Client: The target is an AB hydrolase-1 domain-containing protein from asterids, possibly just one domain of it. The site is mostly loops, flanked by strand and helix residues, and the binder is an antibody Fv.

Target sequence: MENIQHKYVEVRGLKLHVAEIETGPAVVFLHGFPEIWYSWRHQMIALSTAGFRAIAPDYRGYGLSEMPPEPEKTTFRDLIDDLLAILDSFGIPKVFSKFTA

Starting design: VH: DVQLQESGPSLVKPSQTLSLTCSVTGDSINSVFWSWIRKFPGNRLEYMGYVSDSGGTFYNPSLKSRISITRDTSKNQYYLDLNSVTTEDTATYYCANLFQDYWGQGTLVTVSA VL: DIVLTQSPATLSVTPGNSVSLSCRASQSIDLVLHWYQQKSHESPRLLIKYAEERLSGIPSRFSGSGSGTDFTLSINSVETEDFGMYFCQQVLKKPWTFGGGTKLEIK

Consultant: All the structures and binding effects we discuss are computed, not measured. Numbering runs sequentially along each chain. Binder residues carry a VH or VL label, and unlabelled residues belong to the target.

Client: What happens with VH Gly56Arg and VL Lys94Gln?

Consultant: This variant is predicted to strengthen binding greatly and becomes the reference, the design we build on. In CDR-H2, VH Gly56 only grazes target Glu66. The arginine forms salt bridges with Glu10 and Glu66, hydrogen-bonds to the Gly13 backbone and rests against Leu14. In CDR-L3, VL Gln94 still touches Met67 but loses the lysine's hydrogen bonds to the Gly63 and Ser65 backbone. Elsewhere, VH Asp53 gains a salt bridge with Lys15. A positive charge reaching two glutamates is the likely benefit, though neither substitution is tested alone.

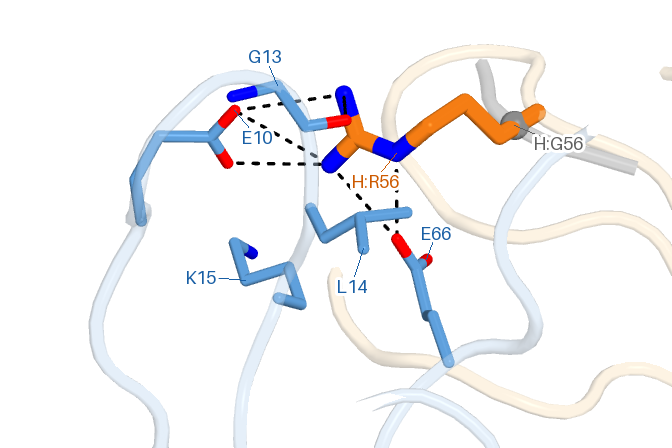
VH Gly56Arg, with the old residue in gray, the new side chain in orange, and target Glu10, Gly13, Leu14, Lys15 and Glu66 in blue. Dashes in these pictures mark polar contacts in a single prediction; only those that persist from model to model count as bonds in the text.

Client: What about VH Leu98Asp with VL Trp96Lys?

Consultant: The pair is expected to help, and both substitutions join the reference. VH Leu98 in CDR-H3 has no stable target contact, whereas the aspartate hydrogen-bonds to Tyr8. VL Trp96 in CDR-L3 hardly reaches Gly63, while the lysine hydrogen-bonds to its backbone. These polar links plausibly outweigh losses such as the bond from VH Ser52 to Glu66.

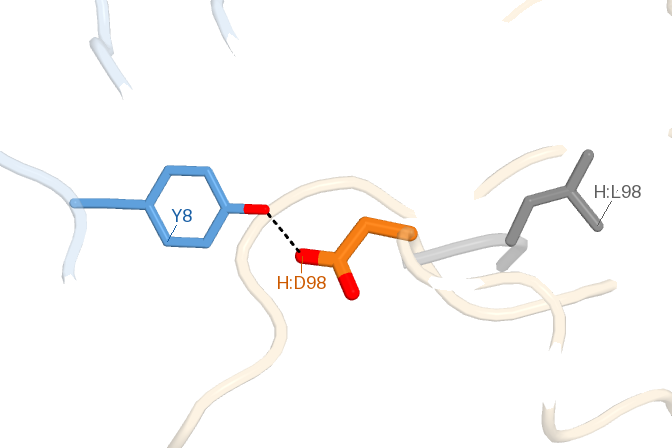
VH Leu98Asp beside target Tyr8.

Client: And VH Arg56Ile with VL Tyr50Val?

Consultant: Binding is predicted to weaken sharply, so the reference stays. Isoleucine cannot make the arginine's salt bridges to Glu10 and Glu66, and valine is much smaller than the CDR-L2 tyrosine that lies against Ile36 and Tyr38. The variant has no reliable placement on the target, so I am inferring from the old contacts.

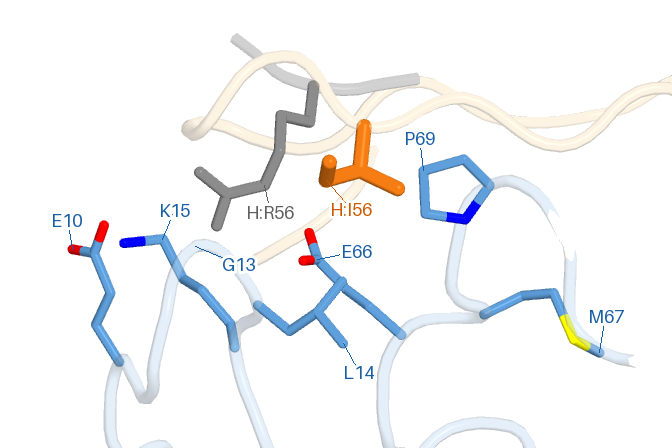
VH Arg56Ile with target residues including Glu10, Gly13 and Glu66.

Client: How do VH Tyr50Leu and VL Leu31Tyr fare?

Consultant: They are predicted to be very harmful. In the reference, VH Tyr50 in CDR-H2 hydrogen-bonds to the Met67 backbone, and VL Leu31 in CDR-L1 touches Tyr38. One substitution removes a hydroxyl and the other may crowd Tyr38, but the new arrangement is too uncertain to confirm either explanation.

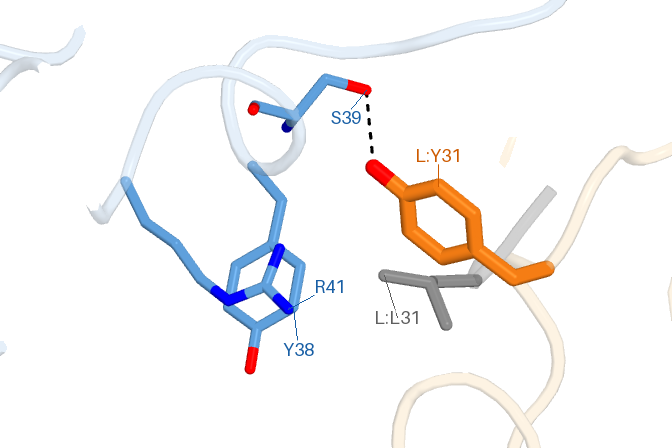
VL Leu31Tyr near target Tyr38, Ser39 and Arg41.

Client: What of VH Tyr50Ala with VL Gln94Ile?

Consultant: This is expected to hurt badly too, and no dependable binding geometry emerges. Both original residues contact Met67, and alanine cannot supply the tyrosine's hydrogen bond. Two poor variants lacking VH Tyr50 suggest that it matters, although each carries another change.

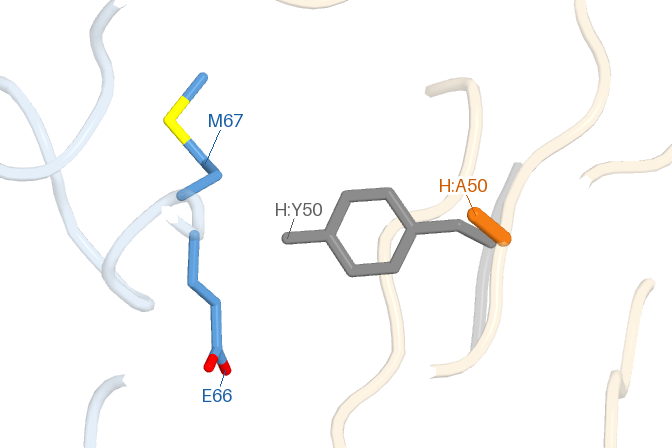
VH Tyr50Ala, overlaid on the earlier design's pose, with target Glu66 and Met67.

Client: Suppose we take VL Ile29Val and VL Lys96Leu?

Consultant: That is predicted to weaken binding, so neither is kept. VL position 29 in CDR-L1 only brushes Pro34 with either side chain. VL Leu96 loses the lysine's hydrogen bond to Gly63 and finds no lasting contact instead, which seems the likelier cause. VH Phe99 also loses its contact with His6.

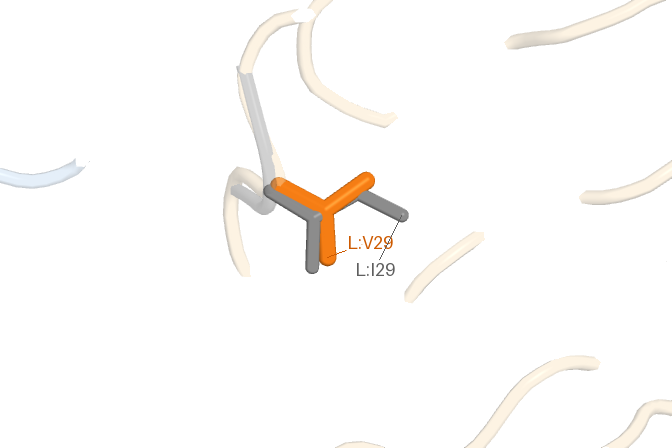
VL Ile29Val, with no target residue near enough to be drawn.

Client: What do VL Ser28Pro and VL Val91Pro do?

Consultant: They are expected to hurt a great deal, and the contacts do not explain why. Before and after, VL position 28 skims Pro34 and VL position 91 skims Gly63. Only a contact between VL Glu53 and Met1 disappears. Proline restricts the backbone, so it may strain CDR-L1 or CDR-L3.

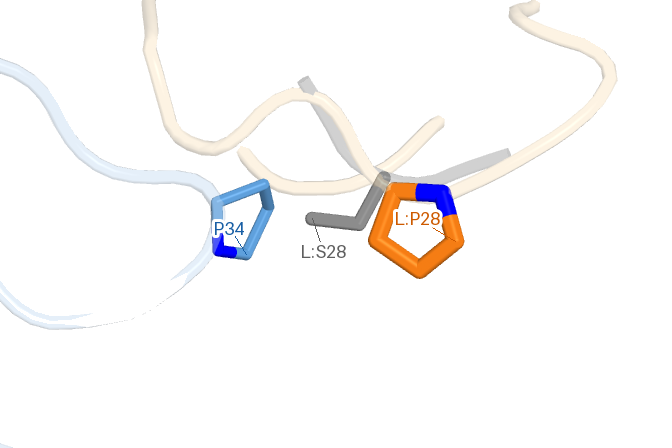
VL Ser28Pro beside target Pro34.

Client: And VH Val32Gln together with VL Leu92Pro?

Consultant: The prediction is much weaker binding. VH Val32 in CDR-H1 sits against Tyr8, while the glutamine has no consistent partner. VL Leu92 in CDR-L3 nestles against Pro34 and Tyr62 and makes a backbone-to-backbone hydrogen bond with Gly63. Proline, which is rigid and lacks an amide hydrogen, makes only glancing contact with Gly63 and Ser65. The binder also shifts on the target and loses the salt bridge from VH Asp53 to Lys15, so the damage appears to spread.

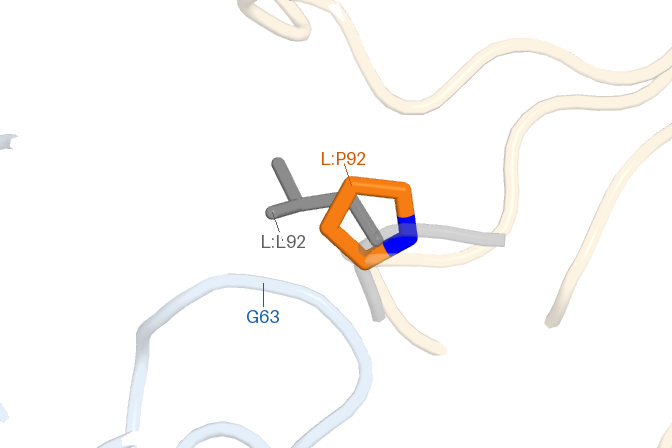
VL Leu92Pro near target Gly63, with the old binder overlaid on the new pose.

Client: How about VH Val32Phe and VH Phe99Val?

Consultant: This variant is predicted to be strongly harmful. Despite its size, VH Phe32 fails to keep the valine's contact with Tyr8. In CDR-H3, VH Phe99 lies against His6 and Leu64, whereas valine scarcely reaches Leu64. The bond from neighbouring VH Asp98 to Tyr8 goes too. A ring at one position apparently cannot make up for a ring lost at the other.

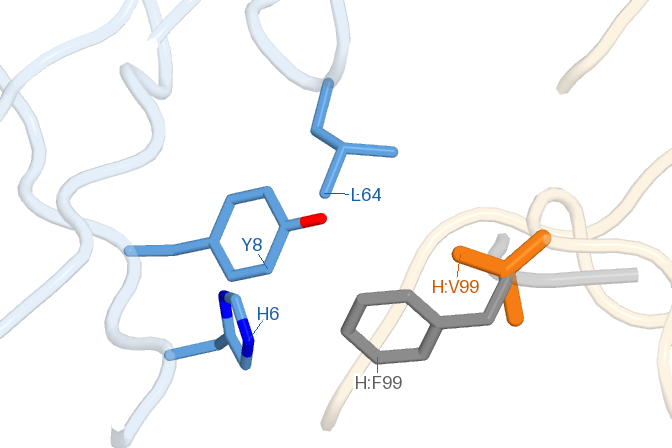
VH Phe99Val with target His6, Tyr8 and Leu64.

Client: What is the outlook for VH Arg56Ser with VL Leu92Pro?

Consultant: Together they are predicted to weaken binding severely. No trustworthy complex emerges, but serine has no charge to offer Glu10 and Glu66, and proline may again disturb the fit around Pro34, Tyr62 and Gly63. Either could be responsible.

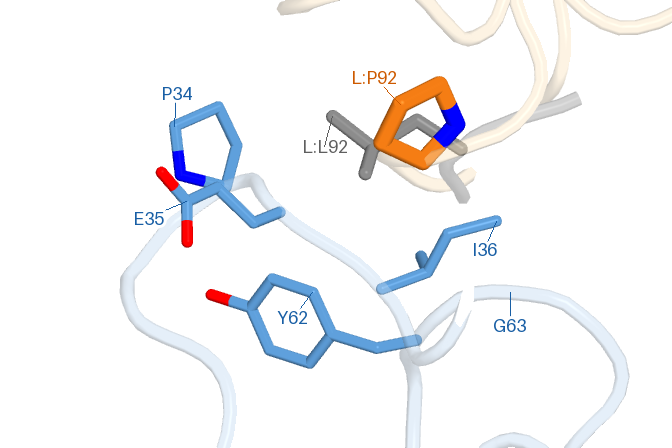
VL Leu92Pro with target Pro34, Glu35, Ile36, Tyr62 and Gly63.

Client: And VH Phe58Leu with VL Ser28Tyr?

Consultant: These are expected to hurt substantially. In CDR-H2, VH Leu58 touches Met67 as the phenylalanine does, and VL Tyr28 makes fuller contact with Pro34 than serine, so the local contacts explain little. The cost may be indirect, since VH Arg56 loses its salt bridge with Glu10 and VH Phe33 parts from Lys15.

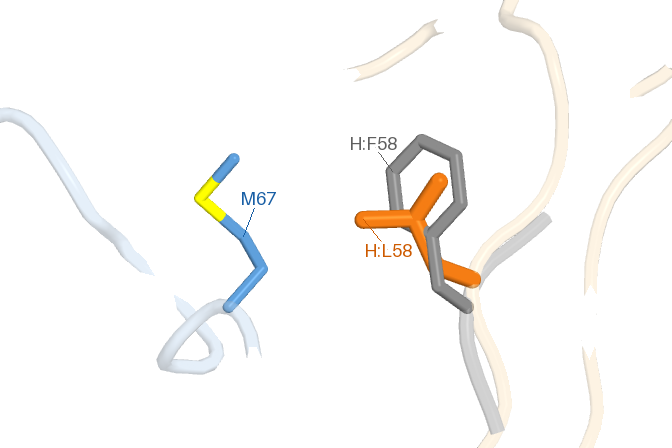
VH Phe58Leu beside target Met67.

Client: What comes of VH Gln100Phe and VL Asp30Asn?

Consultant: They are predicted to be helpful, and this variant becomes the reference. VL Asp30 in CDR-L1 hydrogen-bonds to Ser39 but puts a negative charge near Glu35. Asparagine gives up that bond and stays against Glu35 without the repulsion, while VL Leu92 gains contact with Glu35 as well. Charge relief is a reasonable explanation. VH position 100 in CDR-H3 has no stable target contact either way, though it could contribute indirectly.

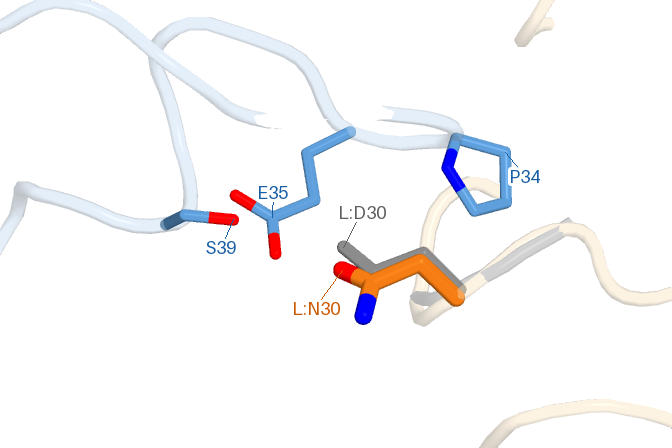
VL Asp30Asn with target Pro34, Glu35 and Ser39.

Client: How do VL Val32Leu and VL Leu92Thr compare with that?

Consultant: Binding is expected to be far weaker. In the reference, VL Val32 in CDR-L1 meets Ile36, and VL Leu92 covers Pro34, Glu35 and Tyr62. Leucine may be too bulky at the first position, and threonine too small and polar at the second. This is tentative, because the variant's placement is unreliable.

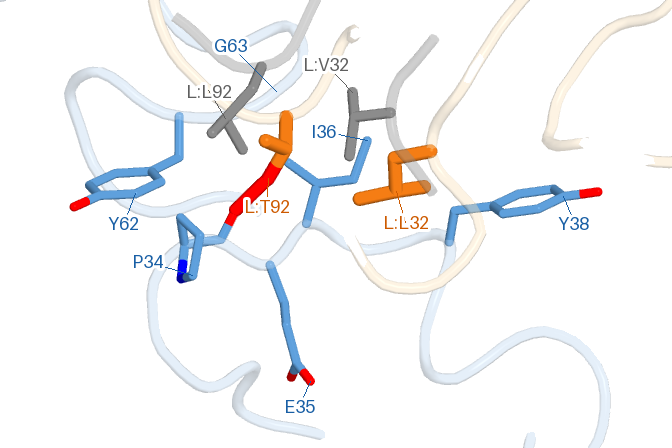
VL Leu92Thr and VL Val32Leu with target residues including Pro34, Glu35, Ile36 and Tyr62.

Client: What about VL Val32Met with VL Lys96Ser?

Consultant: That pair is predicted to be very harmful, and its new contacts are uncertain. Methionine might crowd Ile36, and serine is probably too short to reach the Gly63 backbone as lysine does. Both readings fit the earlier variants at these positions.

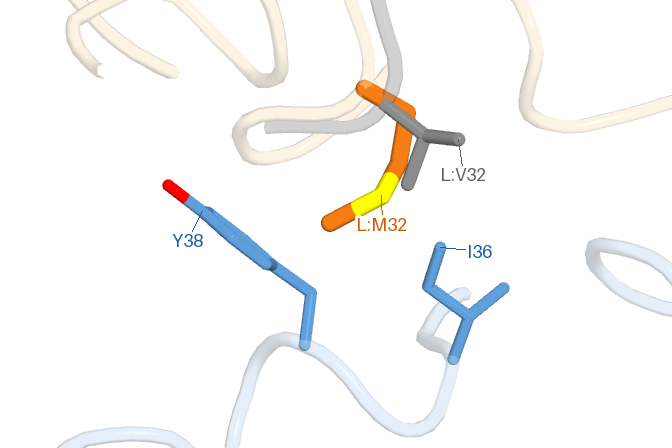
VL Val32Met near target Ile36 and Tyr38.

Client: And VH Phe33His with VL Leu92Val?

Consultant: They are expected to hurt greatly, leaving the reference unchanged. VH Phe33 in CDR-H1 spans Tyr8, Lys15 and Glu66. Histidine keeps only Glu66 of these and adds a hydrogen bond to the Leu64 backbone. VL Val92 retains Pro34, Glu35 and the Gly63 backbone bond but loses Tyr62. VH Ser52 gains a bond to Glu66, and VH Ser54 switches its bond from Glu10 to Glu66. The added hydrogen bonds seemingly cannot repay the lost packing.

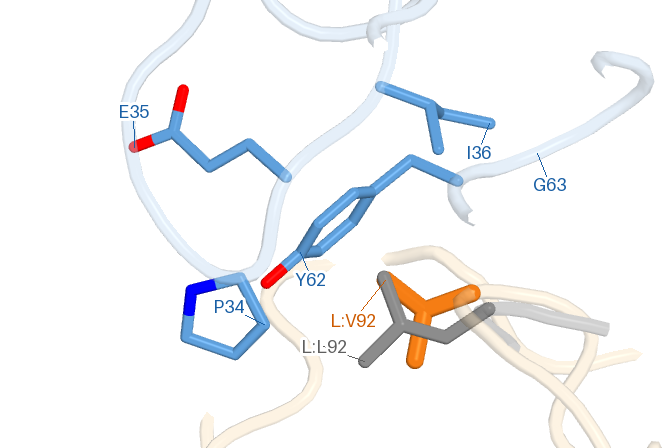
VL Leu92Val with target Pro34, Glu35, Ile36, Tyr62 and Gly63.

Client: Which design comes out best overall?

Consultant: The one carrying VH Gly56Arg, VH Leu98Asp, VH Gln100Phe, VL Asp30Asn, VL Lys94Gln and VL Trp96Lys. It is predicted to bind far more strongly than the starting design, with a confidently modelled interface.

Final design: VH: DVQLQESGPSLVKPSQTLSLTCSVTGDSINSVFWSWIRKFPGNRLEYMGYVSDSGRTFYNPSLKSRISITRDTSKNQYYLDLNSVTTEDTATYYCANDFFDYWGQGTLVTVSA VL: DIVLTQSPATLSVTPGNSVSLSCRASQSINLVLHWYQQKSHESPRLLIKYAEERLSGIPSRFSGSGSGTDFTLSINSVETEDFGMYFCQQVLKQPKTFGGGTKLEIK

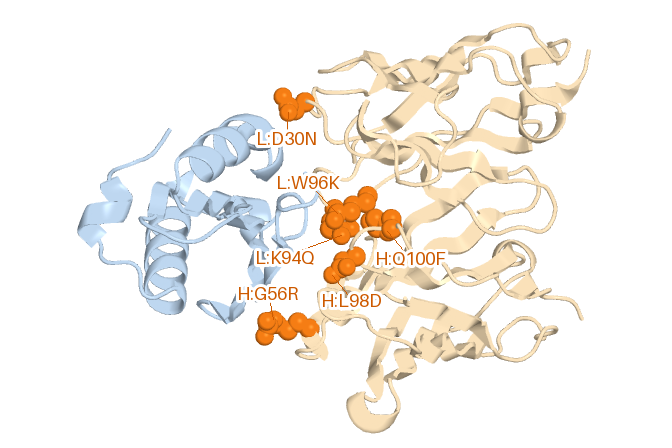
The whole final complex, with the target in pale blue, the binder in pale orange and the side chains that differ from the start as orange spheres.

Client: So what does this target want from a binder?

Consultant: Because the substitutions come in pairs, the role of each position is an inference. The predictions favor complementary charge: VH Arg56 reaching Glu10 and Glu66, VH Asp53 facing Lys15, VL Glu52 facing Arg41, and neutral VL Asn30 beside Glu35. They also favor side chains that can hydrogen-bond, with VH Asp98 meeting Tyr8, and VH Tyr50 and VL Lys96 reaching the backbone at Met67 and Gly63 respectively.

Around these, they favor nonpolar packing of a particular size. That means aromatic rings at VH positions 33, 58 and 99 and VL position 50, compact valines at position 32 of both chains, and VL Leu92 against Pro34 and Tyr62. They argue against prolines in these VL loops, an acid next to Glu35, enlarging those valines, and giving up broad hydrophobic contacts for smaller or more polar side chains.